The target is an ADF-H domain-containing protein from Chytridiomycetes.

Target sequence: MANNTCDIDNGVLESFKKFRFRKAKSNAALVLKIDPKQLMIVEDETHENVTIDDLASELPDTSPRYIVLSYENKHDDGRVSYPLVGLFYCPDGSSDQSRMLYASAKSYVFQKADISGKIYDLNEAEELTDSWLAERLKGSSTRP

Starting minibinder sequence: SIVFASPAERREFDRLLVEFRRELGDELFERALEYFREDYREKSGEHSPVRLLKRAYRRARKLQ

Modelled complex:
């Protein structure tokens, strides 16, 4: 049994499976929040065929989110891949209690989403851009 | 009735109203304002007015 402050809603677990097996050639994002009354990770919004700029513009100013992103990654050599990326969004306007609560469940959420190497933190929605993601994804992938 | 965190946020909100009306035209802009009002009632605790206006604009734009 996982030792967690929060449970994950079954609908979210089903959405994790959909993202793992997704075949569409476009960005998709699953945005998750914690219901503080139930201490349950639940779906906030799901986006299909979304630009990174549009995704960033939809994030709240005063509350964290977890984001599971199927990202269209265009490599320098012309290859295109669709890695599953975890984003921990924790804006400066969040309360300390909220920051700590979301930080406490971060590893469990992304473990259940089957994301281990491509997990990145954000403190401002404006940081979330294609260039920012491309830079991070280069750092996690090297070629001899 | 809209609460802004700063005068700068209010100025940006007003600027975006002008810009979005120009981009959408009158009919879709009125729909964007309806979306904004709905979202503001429910989401203003976590989303700034500027963020909610941008969300409303993007919803209305998809109707084009």
């Amino acid at each position: 049994m996982a030792n967690n402050t929060c449970d994950i809603d079954n609908g979210v677990l089903e959405s994790f499976k959909k993202f793992r097996f997704r075949k569409a050639k476009s960005n998709a994002a699953l945005v998750l929040k914690i219901d503080p009354k139930q201490l349950m990770i639940v779906e906030d919004e799901t986006h299909e065929n979304v630009t990174i700029d549009d995704l960033a513009s939809e994030l709240p100013d005063t509350s964290p989110r977890y984001i599971v992103l199927s990202y269209e990654n265009k490599h320098d050599d012309g290859r295109v891949s669709y890695p599953l990326v975890g984003l921990f969004y924790c804006p400066d306007g969040s309360s300390d209690q909220s920051r700590m609560l979301y930080a406490s469940a971060k590893s469990y959420v992304f473990q259940k989403a089957d994301i281990s190497g491509k997990i990145y933190d954000l403190n401002e929605a404006e940081e979330l851009t294609d260039s920012w993601l491309a830079e991070r994804l280069k750092g996690s992938s090297t070629r001899p | 009735s809209i609460v802004f965190a700063s005068p700068a946020e209010r100025r940006e909100f007003d600027r975006l109203l002008v810009e979005f009306r120009r981009e959408l035209g009158d009919e879709l802009f009125e729909r964007a304002l309806e979306y904004f009002r709905e979202d503001y009632r429910e989401k203003s605790g976590e989303h700034s007015p500027v963020r909610l206006l941008k969300r409303a604009y993007r919803r209305a734009r998809k109707l084009q």

All structures and binding effects described here are computed predictions, not measurements.

The first variant mutates binder arginine 58, in helix 3, to isoleucine. The starting design has no reliably modelled pose, so no contacts can be assigned to the arginine. Upon this mutation, the complex is predicted to form far more readily. Ile58 rests against target Asp54 and Glu58, suggesting that a compact hydrophobic group suits the carbon portions of these acidic residues. This variant becomes the parent sequence.

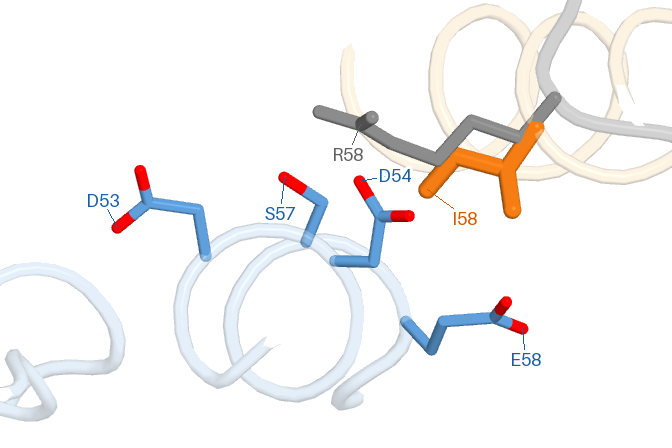
Arginine 58 (gray) to isoleucine (orange), with target Asp53, Asp54, Ser57 and Glu58 in blue. Dashes in these pictures mark polar contacts in a single prediction; the description keeps to bonds found in a majority of the models.

Binder glycine 45, a loop residue whose backbone hydrogen-bonds to target Thr62, is mutated to aspartate. After this change, the binder is expected to bind about as before, and the parent sequence is kept. The backbone bond persists, probably because it needs no side chain. Target Glu58 loses a hydrogen bond from binder His47 and a salt bridge with binder Arg55, at little apparent cost.

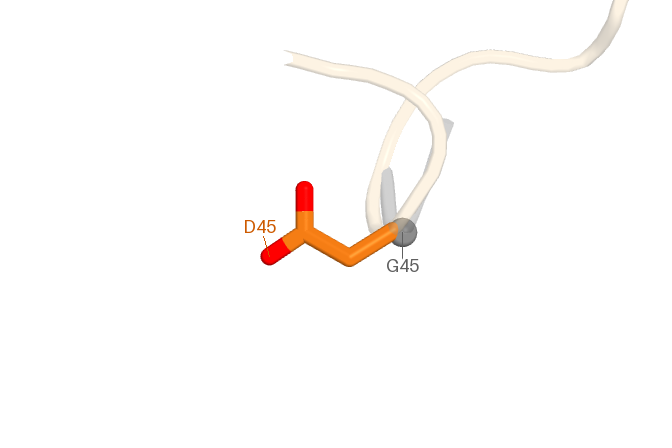
Glycine 45 to aspartate, with no target residue near enough to be drawn.

Glutamate 46 to leucine alters a binder loop residue that hydrogen-bonds through its backbone to target Asp61 and Thr62. It also lies against and hydrogen-bonds to target Ser63, and forms a salt bridge with target Arg65. Put simply, the mutation is predicted to make the binder stick far less tightly. No dependable pose remains, plausibly because leucine offers neither the charge nor the polar atoms that hold the loop in place.

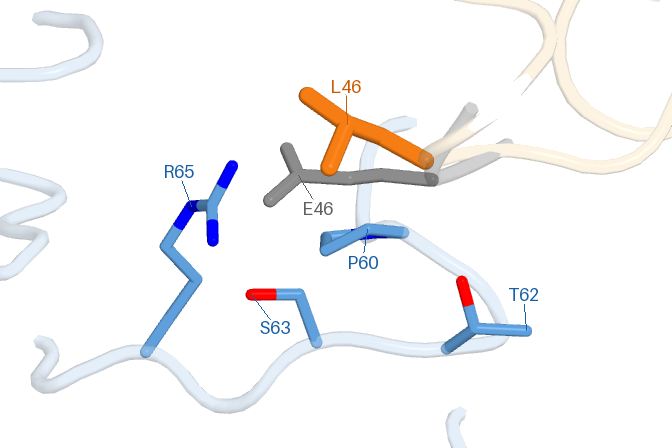
Glutamate 46 to leucine, overlaid on the parent pose, with target Pro60, Thr62, Ser63 and Arg65.

In binder helix 3, arginine 51 is mutated to lysine. On the target, the arginine contacts Ser57, Leu59 and Asp61, hydrogen-bonds to the Leu59 backbone, and forms salt bridges with Asp61 and Glu126. The predicted effect is to weaken the interaction. Lys51 keeps only the Leu59 bond, and binder Arg55 loses its salt bridge with target Glu58. Losing the hold on Asp61 may explain why conserving the charge is not enough.

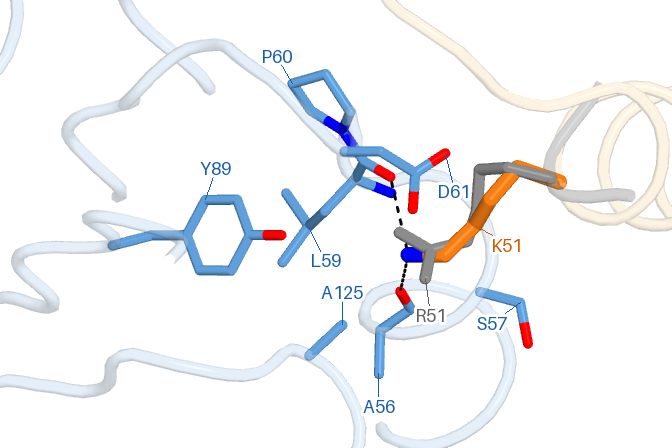
Arginine 51 to lysine, with target residues including Ser57, Leu59 and Asp61.

Histidine 47 to arginine replaces a binder loop residue that sits against target Pro60 and hydrogen-bonds to the backbone of target Glu58. With this mutation, the modelled complex forms far less readily. The binder can no longer be placed with confidence, which suggests that a long, flexible cation cannot stand in for a flat ring against the proline.

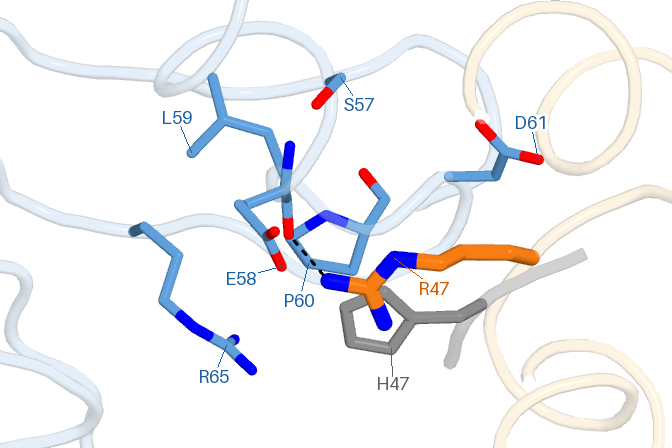
Histidine 47 to arginine, with target Ser57 through Asp61 and Arg65.

Binder arginine 61, which forms a salt bridge from helix 3 to target Asp54, is mutated to leucine. After the substitution, the binder is expected to bind far more loosely. Its pose is uncertain, consistent with the charge pair securing this end of the helix in a way that a hydrocarbon side chain cannot.

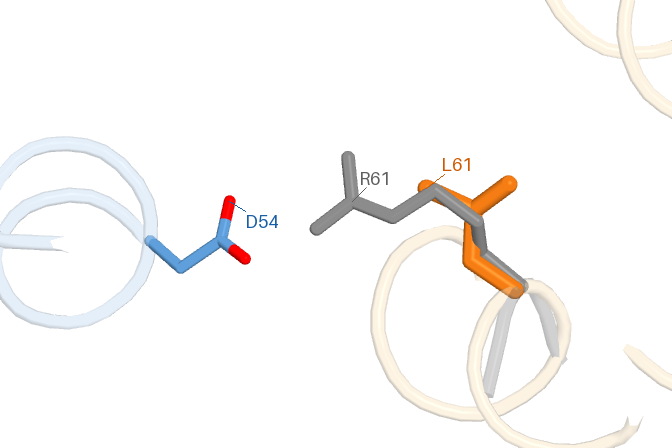
Arginine 61 to leucine, overlaid on the parent pose, with target Asp54.

Lysine 54 to asparagine shortens a side chain in binder helix 3 that leans on target Ser57. In short, the binder is predicted to stick less tightly. Asn54 only grazes Ser57, and target Glu58 loses its hydrogen bond from binder His47 and its salt bridge with binder Arg55. The reach of lysine probably helps it span the gap to the target helix.

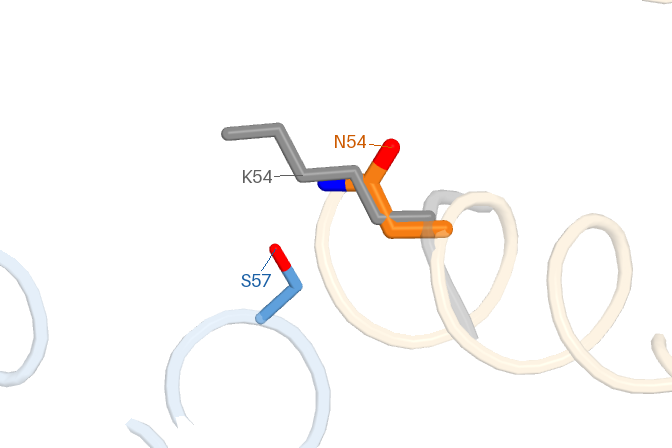
Lysine 54 to asparagine, beside target Ser57.

Arginine 51 to alanine truncates the binder side chain that reaches target Ser57, Leu59, Asp61 and Glu126. The main result is a greatly weakened predicted interaction. No reliable pose emerges, probably because a methyl group provides little packing and cannot hydrogen-bond to Asp61.

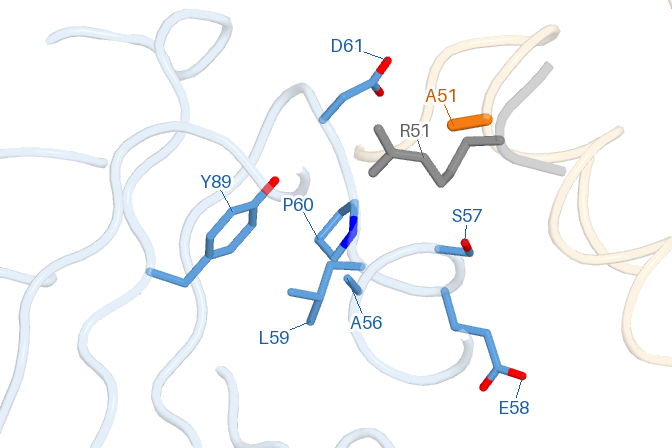
Arginine 51 to alanine, with target Ala56 through Asp61 and Tyr89.

Binder glutamate 46, the loop partner of target Asp61, Thr62, Ser63 and Arg65, is next mutated to isoleucine. Upon this change, the complex is predicted to form far less readily. As with leucine, the pose is unresolved. The agreement between two differently shaped hydrophobic residues points to loss of the carboxylate as the cause.

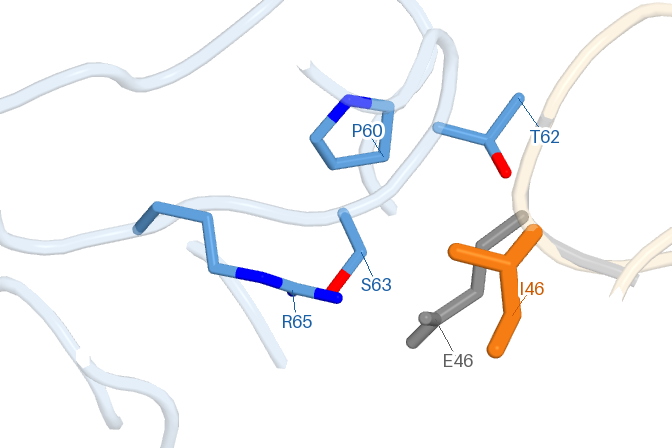
Glutamate 46 to isoleucine, overlaid on the parent pose, with target Pro60, Thr62, Ser63 and Arg65.

Arginine 55 to isoleucine changes a residue in binder helix 3 that forms salt bridges with target Glu45 and Glu58, lying along the latter and hydrogen-bonding to its backbone. After this mutation, the binder is expected to bind much more loosely. It has no well-defined pose. Although isoleucine suits binder position 58 one turn away, position 55 seems to need a long, positively charged hydrogen-bond donor.

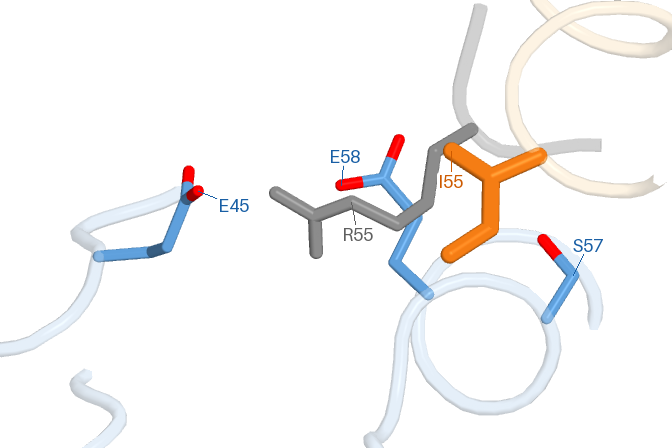
Arginine 55 to isoleucine, with target Glu45, Ser57 and Glu58.

Arginine 51 to threonine puts a short, branched alcohol in place of the binder side chain that engages target Ser57, Leu59, Asp61 and Glu126. Put simply, the mutation is predicted to make the binder stick far more tightly. Thr51 makes just a hydrogen bond to Asp61, while target Glu58 loses the hydrogen bond from binder His47 and the salt bridge with binder Arg55. These contacts alone do not explain the gain, though threonine may engage Asp61 without the cost of ordering a long side chain. The variant, carrying Thr51 and Ile58, becomes the parent sequence.

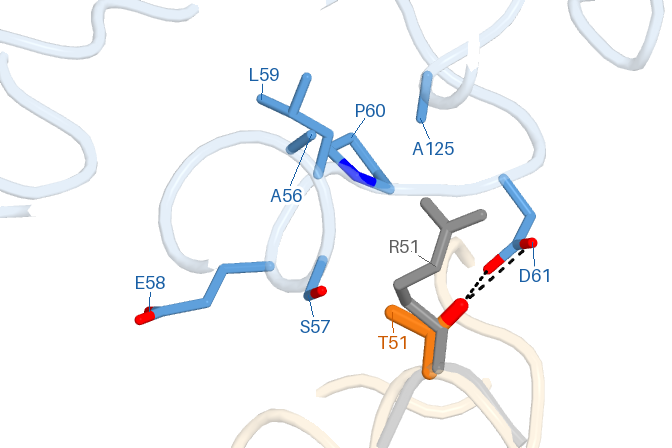
Arginine 51 to threonine, with target Ala56 through Asp61 and Ala125.

Binder histidine 47, which in this parent sequence touches only target Pro60, is mutated to tyrosine. The predicted effect is to strengthen the interaction. Tyr47 covers both Leu59 and Pro60 of the target, so the larger ring probably makes fuller use of this hydrophobic stretch of loop. Tyr47 joins Thr51 and Ile58 in the parent sequence.

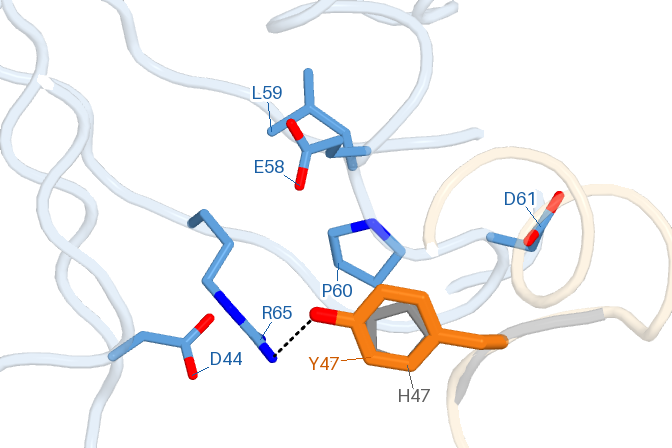
Histidine 47 to tyrosine, with target residues including Leu59 and Pro60.

Threonine 51 to histidine replaces the binder hydroxyl that hydrogen-bonds to target Asp61. Upon this mutation, the modelled complex forms far less readily. His51 nevertheless touches and hydrogen-bonds to Asp61, and bonds to the backbones of target Ser57 and Leu59. Binder Tyr47 gains a bond to the target Glu58 backbone, and binder Lys43 pairs with target Asp44 but nears the like charge of target Lys33. Meanwhile, binder Glu46 loses a backbone bond to target Thr62, binder Ser48 a bond to target Asp61, and binder Lys54 its contact with target Ser57. The bulkier ring may gain its own contacts by displacing its neighbors.

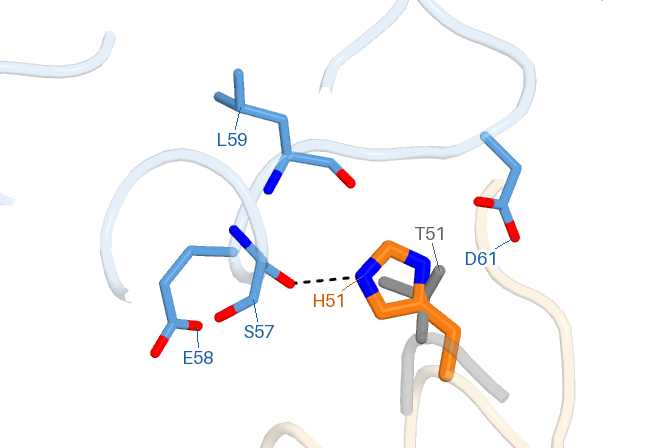
Threonine 51 to histidine, with target Ser57, Glu58, Leu59 and Asp61.

Tyrosine 47 to valine removes the binder ring that lies over target Leu59 and Pro60. After this change, the binder is expected to bind far more loosely. No trustworthy pose is obtained. Hydrophobicity alone appears insufficient, and together with the arginine variant this argues for a broad aromatic surface.

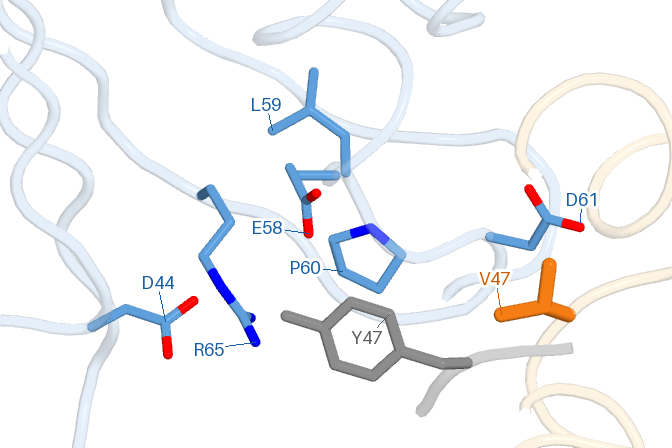
Tyrosine 47 to valine, with target residues including Leu59 and Pro60.

Binder threonine 51, hydrogen-bonded to target Asp61, is mutated to serine. In short, the binder is predicted to stick less tightly. Ser51 keeps the bond, and target Glu58 gains a backbone hydrogen bond from binder Tyr47 and a salt bridge with binder Arg55, but binder Lys54 no longer rests on target Ser57. The methyl group of threonine may orient the hydroxyl or help seat the helix.

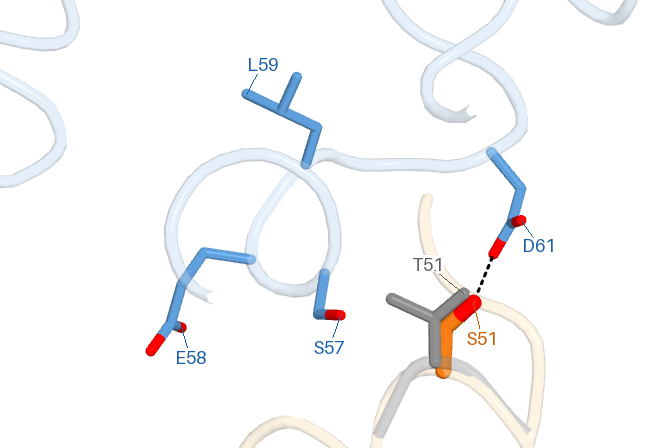
Threonine 51 to serine, with target Ser57, Glu58, Leu59 and Asp61.

Lysine 62 to arginine alters a residue near the end of binder helix 3 that has no persistent target contact. The mutation leaves the predicted interaction essentially unchanged, and the parent sequence is kept. Arg62 forms a salt bridge with target Glu58, which may add little because water competes for charges at the edge of an interface.

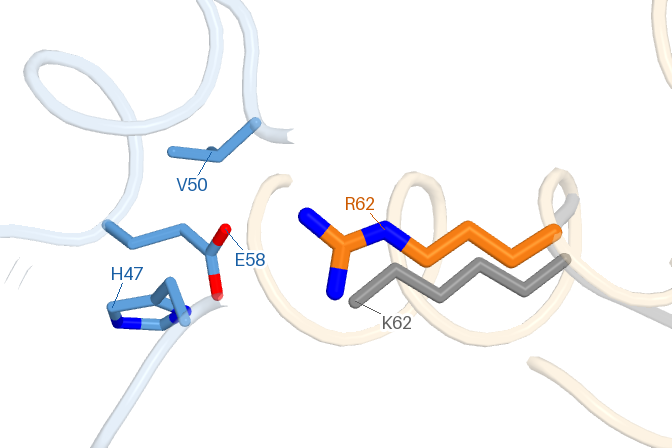
Lysine 62 to arginine, with the target's His47, Val50 and Glu58.

The highest-ranked variant combines histidine 47 to tyrosine, arginine 51 to threonine and arginine 58 to isoleucine. Its interface is confidently modelled, and its predicted binding is far better than that of the starting design.

Final sequence: SIVFASPAERREFDRLLVEFRRELGDELFERALEYFREDYREKSGEYSPVTLLKRAYIRARKLQ

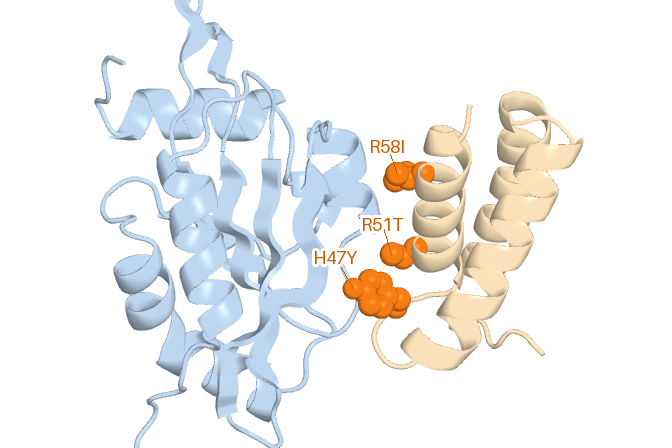
The final complex, with the target pale blue, the binder pale orange and the mutated side chains as orange spheres.

The predictions favor a binder that meets the target's Leu59 to Ser63 loop and the preceding acidic helix with a loop and helix of its own. In the binder loop, Gly45, Glu46 and Ser48 supply hydrogen bonds. Position 46 favors glutamate, facing target Ser63 and Arg65, and position 47 favors an aromatic ring, preferably tyrosine, over target Leu59 and Pro60.

Along binder helix 3, the favored residues are a small, branched threonine at 51 for target Asp61, a long lysine at 54 for target Ser57, and a hydrophobic isoleucine at 58 against target Asp54 and Glu58. Arginines at 55 and 61 pair with target Glu45 and Asp54, respectively. The predictions disfavor aliphatic replacements at binder positions 46, 55 and 61, loss of the ring at 47, asparagine at 54, and both the larger and the smaller residues tried in place of Thr51.